# Antibody mutations at a charged and aromatic site on plasmid maintenance system killer protein

The site on plasmid maintenance system killer protein posed a mixed chemical problem. Its helices and loops presented acidic and basic side chains alongside aromatic and aliphatic ones, so a binder had to cover nonpolar surface without stranding a charge.

Target sequence: MKVILSDKLKKSIGEDYRHLNKKAGQYSRVFKRRINEIKSMANCGDYLRYGLGNPHLLDGDFEGHLGVNISSNYRLIVRLCTSDYSPESLAACDKVIIEGVVDYHGKRSWIIP

Starting antibody Fv: VH: DVQLQESGPSLVKPSQTLSLTCSVTGDSKNLGILSWIRKFPGNRLEYMGYVKTYGNTNYNPSLKSRISITRDTSKNQYYLDLNSVTTEDTATYYCANLQNGYWGQGTLVTVSA VL: DIVLTQSPATLSVTPGNSVSLSCRASQSVRSYLHWYQQKSHESPRLLIKYAKIRQSGIPSRFSGSGSGTDFTLSINSVETEDFGMYFCQQDYTKNLTFGGGTKLEIK

Folding the sequences together gives this model.
């Protein structure tokens, strides 16, 4: 599956992740691991069903995105490039955009970018 | 492209452990999930189980007491162990990544006294 | 376990004619039903995922339909390389199951 970093995320950590350690610290390895796991899946439908890190559809302000565990409190936010979330549309979706990492403890606030 | 290759003994005696290796070559792409499937005489296919990249497993309940599926990440190899085999375990054994449709060539294992 | 029943067990066809292969699930699998071809002495080849999504490199004469419990694989204008076994497979549950297969043979 094709994985793209958002423009804000690219500016924050670089396309080659050269600033990731400064931004993510101890979570840098899990961050990279989640990206590689997403790349290894054929489509968003397979990722939602078989992916590690409990990928799940989000609601509210993050509608159209997946949350994926980075830690107990931190989630990777992944935007789905699809028109709807039917099994068929998710299976046809082979491209996602990584928005960043959010702290779900209390108020949802961005850790990265 | 990714290539899968099964290896191991072609003949195993009853009550012994059947041990097979799946070797992964080709692109550096991570498979994510590796499954074992067997085909009995008479063309019946049976899902045996899978292992995810980081060690999570799922086993067919009919085999759960006898099966172990593991991975050596440093060698890009996956292993099947099936304990206490009988002649009913005679089959062609496949390793596969079902989500992307990658299958090994299969290896015939005969269980005979 | 979800039982997948394929019919007919054997289907004889003259090349150029069209056929339909049936797969019926013992309970709804929604769209989590996939189709494989297996020729003699070969590994299974994934044809269709999610009931109707043809995989890359699969000829357009192959198509899938259905949802829930009743699924069909259609082959328009069968070619000589299409003869072999066809299996359906579900992954609606963690315990994946395969159908018993349909043998497509020359009439």

All structures and binding effects described here were predicted by computation, not measured. H: and L: mark the antibody's heavy and light chains, and residues without a prefix belong to the target. Numbering runs sequentially along each chain rather than following an antibody scheme. Each trial modified the baseline, the best design up to that point, and was compared with it.

## Trial 1: L:Y50F/L:I53F

In CDR-L2, L:Tyr50 hydrogen-bonded to Asp46 and rested against Ala91, while L:Ile53 only grazed Glu88 and Ala91. Replacing both with phenylalanine was expected to weaken binding, and the baseline stayed.

The variant could not be placed reliably on the target. Phenylalanine lacks the hydroxyl that suits a carboxylate such as Asp46, a plausible cost, although the extra bulk at L:53 may also have mattered.

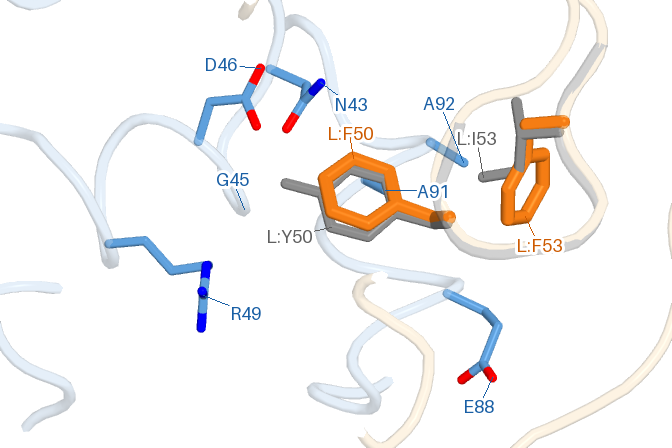
L:Y50F/L:I53F laid onto the baseline pose near Asp46, Glu88 and Ala91, with old side chains in gray, new ones in orange and target residues in blue. Throughout, dashed lines are the polar contacts of just the one model drawn; the discussion ignores those that don't recur across predictions.

## Trial 2: H:Q99L

H:Gln99 in CDR-H3 lay against Asp46 and Tyr50. With leucine there, the variant was predicted to bind about as strongly as the baseline, and it was not adopted.

Leucine touched the same residues, suggesting that the position supplied shape more than polar chemistry. Elsewhere, L:Ser31 reached Pro87 and L:Lys52 formed a salt bridge with Glu88, while H:Lys52 lost touch with Leu52.

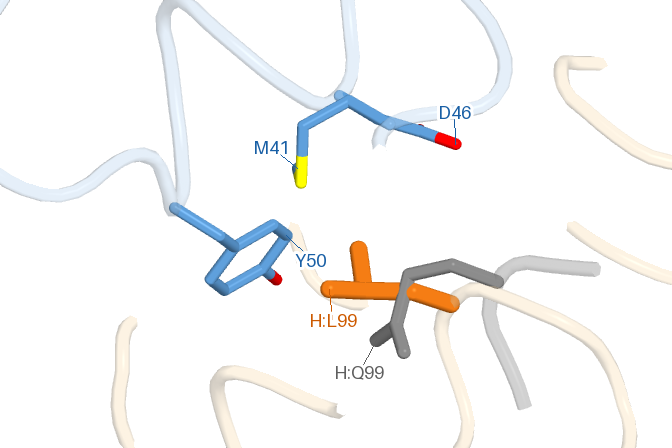
H:Q99L shown with Met41, Asp46 and Tyr50.

## Trial 3: H:I33P/H:N56G

H:Ile33 in CDR-H1 sat against the ring of Tyr50, and H:Asn56 in CDR-H2 had no lasting target contact. The predicted consequence of the pair was weakened binding, so it was dropped.

No dependable complex emerged. Proline shortens the nonpolar side chain and restricts the backbone, whereas glycine loosens it. Either change could have disturbed the heavy-chain loops.

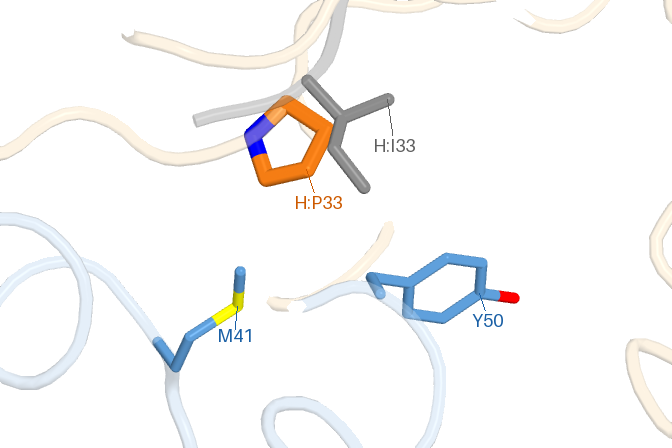
H:I33P shown with Met41 and Tyr50.

## Trial 4: L:R30S

L:Arg30 in CDR-L1 only brushed Pro87. Computed binding strength for the serine variant seemed level with the baseline, which was retained.

Serine brushed Pro87 too, and the L:Ser31 contact with Pro87 and the L:Lys52 bridge to Glu88 appeared again. The long, charged arginine apparently contributed little at this edge of the interface.

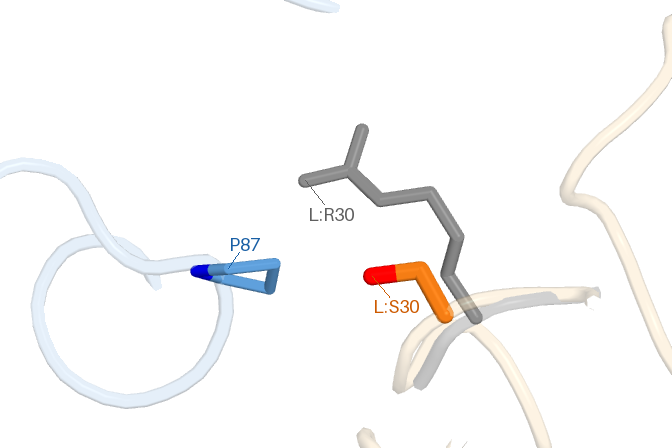
L:R30S shown with Pro87.

## Trial 5: L:T93N/L:K94H

Neither L:Thr93 nor L:Lys94, both in CDR-L3, touched the target consistently. Carrying asparagine and histidine there, the binder was predicted to attach more firmly, and it became the baseline.

L:Asn93 stayed clear, but L:His94 settled against Arg49 and Tyr50. H:Tyr50 also met the target's Tyr50, which H:Gln99 no longer touched. A compact, mostly neutral ring probably suited an arginine and a tyrosine better than a positively charged lysine did, although the two mutations were not tested separately.

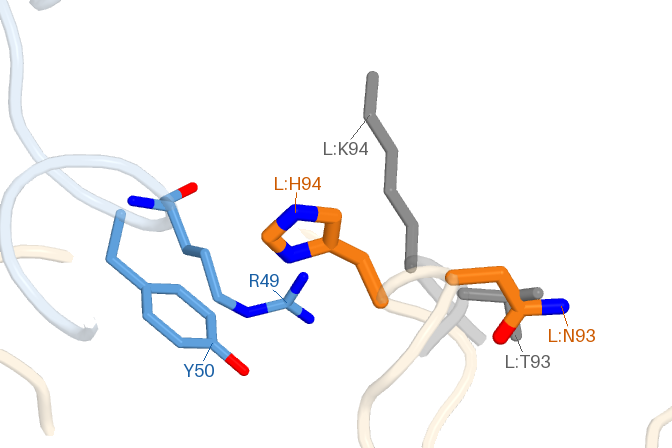
L:T93N/L:K94H shown with Arg49 and Tyr50.

## Trial 6: H:G55M/L:D91G

H:Gly55 in CDR-H2 had no regular target partner. L:Asp91 in CDR-L3 formed a salt bridge and a backbone hydrogen bond with Arg49, and also hydrogen-bonded to Tyr50. The pair of mutations was expected to weaken binding greatly and was discarded.

The variant's position on the target was uncertain. Glycine removed the carboxylate that complemented Arg49, a likely cause, but methionine in place of a loop glycine could also have strained CDR-H2.

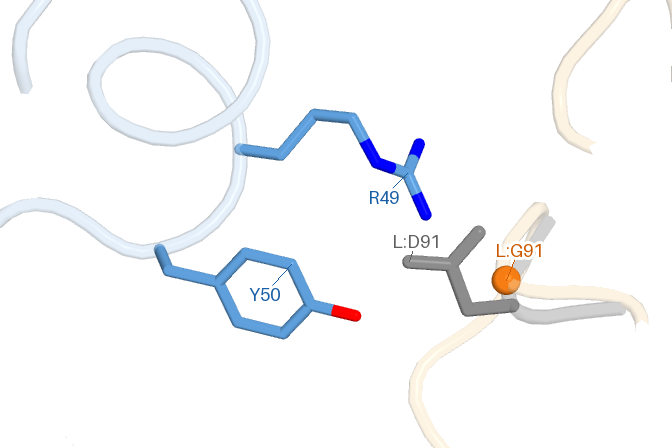
L:D91G laid onto the baseline pose beside Arg49 and Tyr50.

## Trial 7: H:Y54W/L:Y32W

H:Tyr54 in CDR-H2 lay against Arg33 and Glu37, and L:Tyr32 in CDR-L1 against Arg49. The double tryptophan variant was predicted to bind far less strongly than the baseline, which remained in place.

It yielded no trustworthy binding geometry. Tryptophan can stack on arginine, but it is larger than tyrosine and lacks the hydroxyl. One or both positions may have been unable to accommodate that difference.

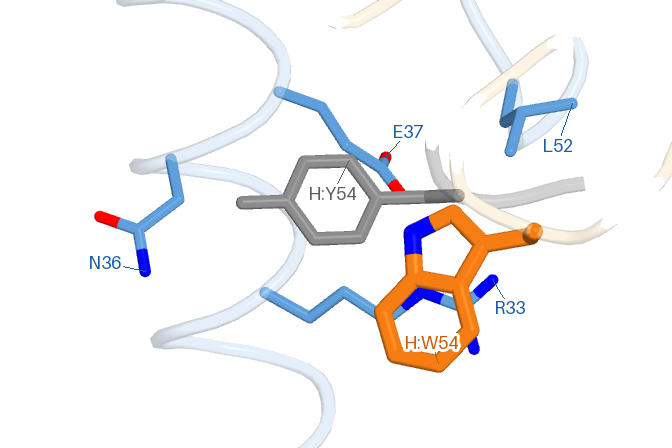
H:Y54W laid onto the baseline pose among Arg33, Asn36, Glu37 and Leu52.

## Trial 8: L:K49H/L:I53N

The framework residue L:Lys49 formed a salt bridge with Asp46, while L:Ile53 skimmed Glu88 and Ala91. The computed consequence was greatly weakened binding, and neither mutation was kept.

The complex could not be modelled with confidence. Histidine is shorter than lysine and usually uncharged, so it probably could not sustain the bridge. The share due to a polar residue at L:53 was unresolved.

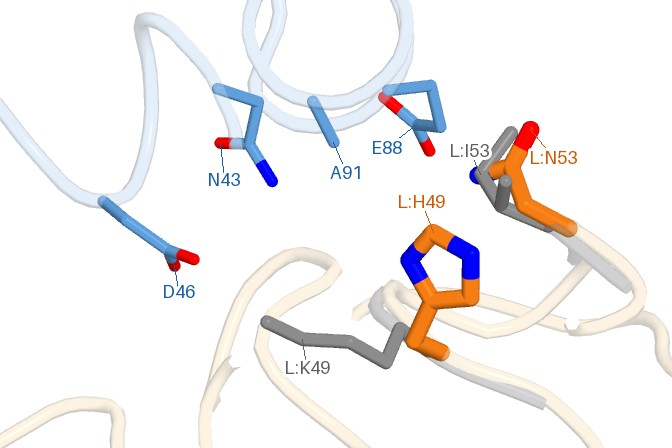
L:K49H/L:I53N laid onto the baseline pose near Asp46, Glu88 and Ala91.

## Trial 9: L:Y32F

This mutation removed only the hydroxyl of L:Tyr32, whose side chain rested on Arg49. Predicted binding strength was lower than for the baseline, so tyrosine stayed.

Phenylalanine still lay on Arg49, but L:Asp91 lost its salt bridge to that residue. New hydrogen bonds, from the H:Asn30 backbone to Ser40 and from L:Tyr50 to the Asp46 backbone, did not compensate, nor did the return of H:Gln99 to Tyr50. The hydroxyl may have helped organize the polar surroundings of Arg49.

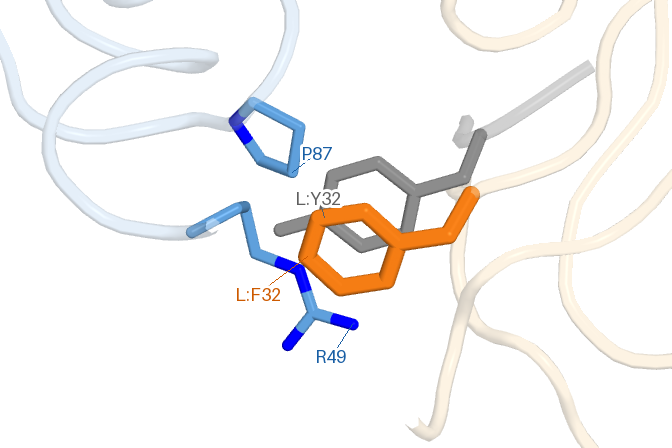
L:Y32F shown with Arg49 and Pro87.

## Trial 10: H:N30Y/L:D91Y

H:Asn30 in CDR-H1 made glancing contact with Lys39 and Ser40, while L:Asp91 engaged Arg49 and Tyr50. Carrying tyrosine at both positions, the binder was expected to attach much less firmly, and the baseline stood.

No credible placement was found. As in trial 6, the negative charge facing Arg49 was gone, this time replaced by a bulky ring. The missing charge could explain both results, though H:N30Y may have contributed here.

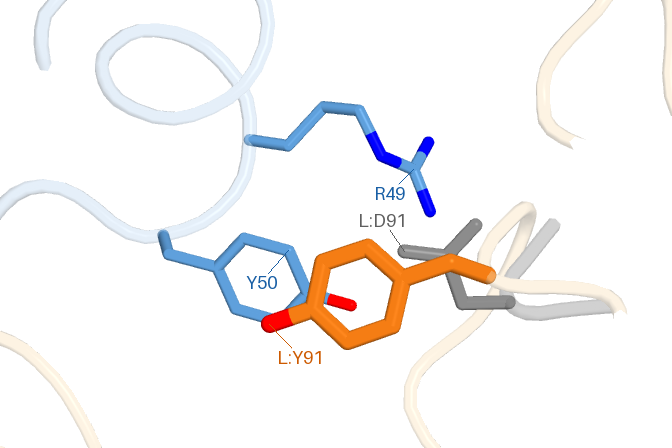
L:D91Y laid onto the baseline pose beside Arg49 and Tyr50.

## Trial 11: H:K52D/L:Y50I

H:Lys52 in CDR-H2 hydrogen-bonded to the backbone of Tyr50 and lay against Tyr50 and Leu52. L:Tyr50 bonded to Asp46 and touched Ala91. The combination was expected to weaken binding and was set aside.

H:Asp52 kept only the Leu52 contact, and L:Ile50 touched Pro87 and Glu88 instead of the tyrosine's partners. L:Arg30, L:Lys52 and L:Asp91 picked up contacts with Pro87, Glu88 and Tyr50, respectively. Both mutations removed a hydrogen-bond donor, and the added packing was apparently a poor substitute.

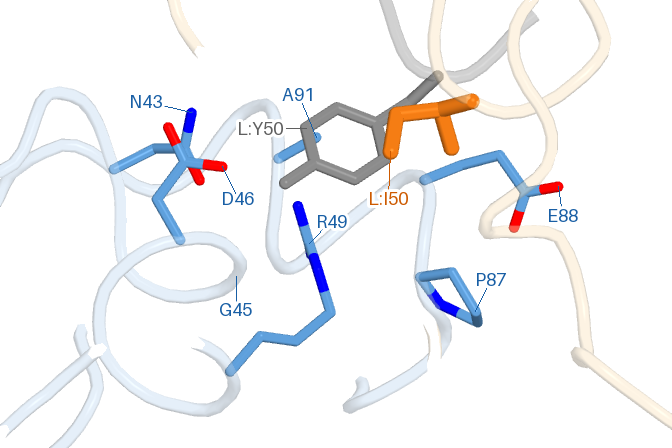
L:Y50I shown with Asp46, Pro87, Glu88 and Ala91.

## Trial 12: H:Y54F/L:H94K

H:Tyr54 rested on Arg33 and Glu37, and L:His94 on Arg49 and Tyr50. The variant, which restored the original lysine at L:94, was predicted to bind far less strongly than the baseline and was not carried forward.

Its orientation on the target was unclear. The reversion probably gave up the benefit seen in trial 5. As in trial 7, H:54 also lost a hydroxyl near polar target residues, so neither mutation could be blamed alone.

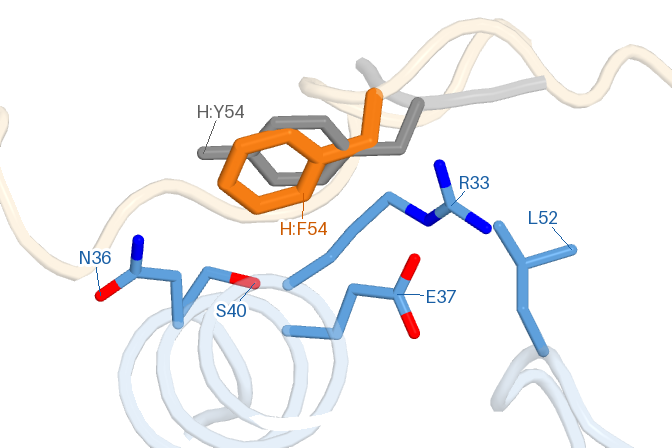
H:Y54F shown with Arg33, Asn36 and Glu37.

## Trial 13: H:K29H/L:Y50F

H:Lys29 in CDR-H1 had only marginal contact with Ser40, while L:Tyr50 engaged Asp46 and Ala91. The modelled consequence was much weaker binding, leaving the baseline unchanged.

H:His29 made no persistent contact. L:Phe50 kept Ala91 but lost the hydrogen bond to Asp46, and the L:Asp91 bridge to Arg49 disappeared, although H:Gln99 and L:Asp91 gained packing against Tyr50. Together with trials 1 and 11, this pointed to the L:Tyr50 hydroxyl as valuable, though each of those variants carried a second mutation.

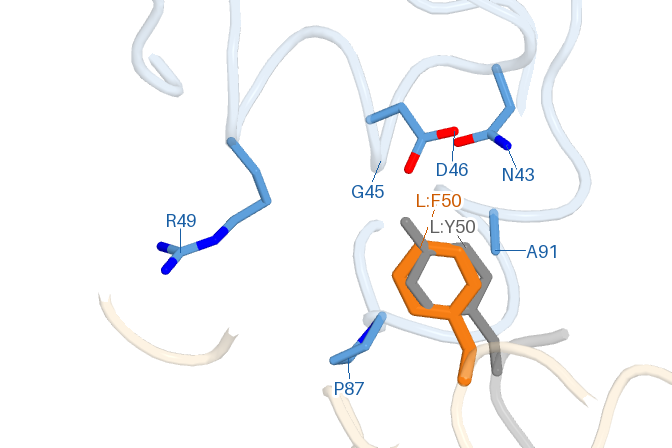
L:Y50F shown with Asp46, Arg49 and Ala91.

## Trial 14: L:K49R

L:Lys49 reached from the framework to form its salt bridge with Asp46. With arginine there, computed binding strength was higher than for the baseline, and the variant took its place.

L:Arg49 made the same bridge, so the contacts alone did not explain the gain. Its longer reach and flat guanidinium group may have fitted the carboxylate better, consistent with the poor predicted result for the histidine-containing variant in trial 8.

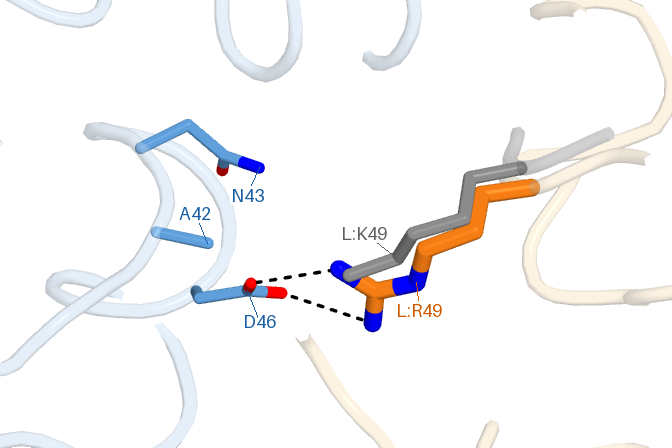
L:K49R shown with Ala42, Asn43 and Asp46.

## Trial 15: H:L31Y/L:L96Q

H:Leu31 in CDR-H1 lightly touched Ser40, and L:Leu96 in CDR-L3 lightly touched Tyr50. Carrying both mutations, the binder was predicted to attach less firmly, so both leucines stayed.

H:Tyr31 reached Asn36 and Glu37, while L:Gln96 remained marginal. H:Gln99 gained contact with Tyr50 and L:Ser31 with Glu88, but H:Ile33 left Met41 and L:His94 left Tyr50. The new contacts may have come at the expense of more useful packing on those larger, less polar side chains.

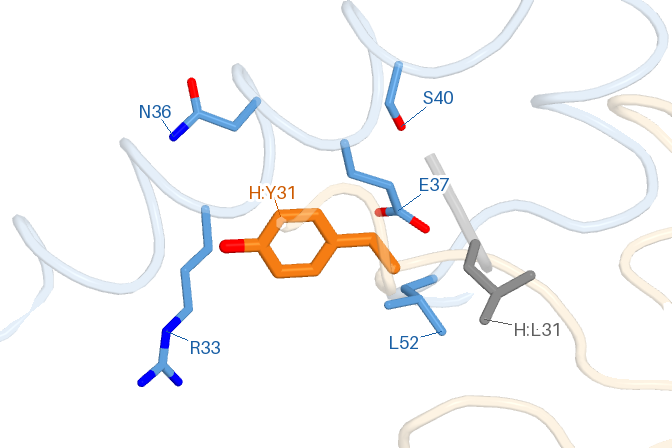
H:L31Y shown with Asn36, Glu37 and Ser40, with the old binder laid onto the new pose.

## Trial 16: L:D91R/L:Y92R

L:Asp91 held Arg49 and Tyr50 through polar bonds, and neighboring L:Tyr92 made a backbone hydrogen bond with Arg49. Arginine at both positions was expected to weaken binding severely, and the pair was dropped.

No convincing complex was obtained. The mutations removed the acidic partner of Arg49 and put positive charges beside it, so repulsion probably added to the loss of the salt bridge.

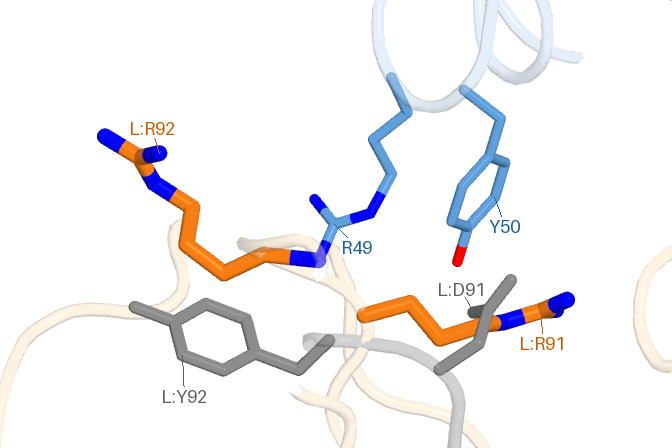
L:D91R/L:Y92R shown with Arg49 and Tyr50.

## Trial 17: H:T53I

H:Thr53 in CDR-H2 had no sustained contact with the target. The isoleucine variant was predicted to bind more strongly than the baseline and replaced it.

H:Ile53 lay against Glu37, presumably along the nonpolar part of that side chain. H:Tyr54 gained a hydrogen bond to Asn36 and H:Asn56 reached Leu52, while H:Lys52 lost its packing on Tyr50. Isoleucine kept threonine's branched shape while extending it, which may have seated the loop more closely.

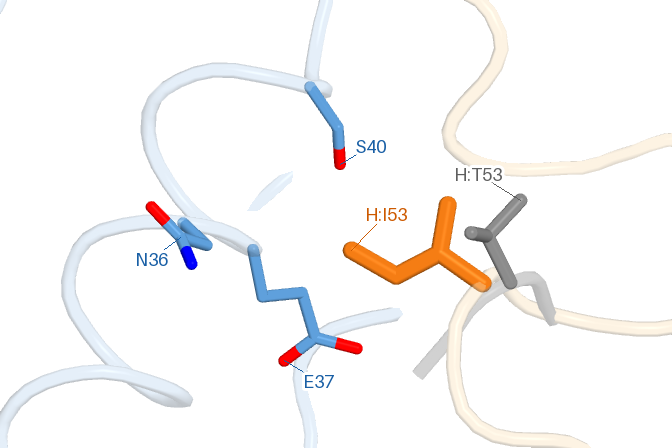
H:T53I shown with Asn36, Glu37 and Ser40.

## The final design and what the target favored

The best design carried H:T53I/L:K49R/L:T93N/L:K94H. It was predicted to bind far more strongly than the starting antibody, with a confidently modelled interface.

Final sequence: VH: DVQLQESGPSLVKPSQTLSLTCSVTGDSKNLGILSWIRKFPGNRLEYMGYVKIYGNTNYNPSLKSRISITRDTSKNQYYLDLNSVTTEDTATYYCANLQNGYWGQGTLVTVSA VL: DIVLTQSPATLSVTPGNSVSLSCRASQSVRSYLHWYQQKSHESPRLLIRYAKIRQSGIPSRFSGSGSGTDFTLSINSVETEDFGMYFCQQDYNHNLTFGGGTKLEIK

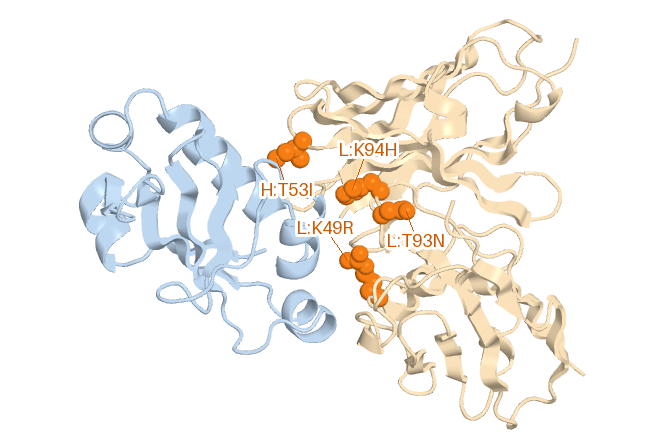
The final complex, with the target in pale blue, the binder in pale orange and side chains that differ from the start as orange spheres.

The predictions favored a polar core built around Asp46, Arg49 and Tyr50. Asp46 was best served by arginine at L:49 and a tyrosine hydroxyl at L:50. Arg49 called for aspartate at L:91, tyrosine at L:32 and backbone bonding from L:Tyr92. L:His94 bonded to the Arg49 backbone and joined H:Ile33 and H:Tyr50 around the target's Tyr50, whose backbone accepted a hydrogen bond from H:Lys52.

Beyond that core, the predictions favored a branched nonpolar residue at H:53 against Glu37 and tyrosine at H:54 beside Arg33 and Asn36. L:Lys52 added a salt bridge to Glu88. H:99 tolerated leucine and L:30 tolerated serine, without predicted gain.

The changes to avoid were removing the charges facing Asp46 and Arg49, placing positive residues beside Arg49, and replacing the tyrosines at L:32, L:50 or H:54, even with other aromatics. Most of that evidence came from paired mutations, so it was firmer for the overall pattern than for any single position.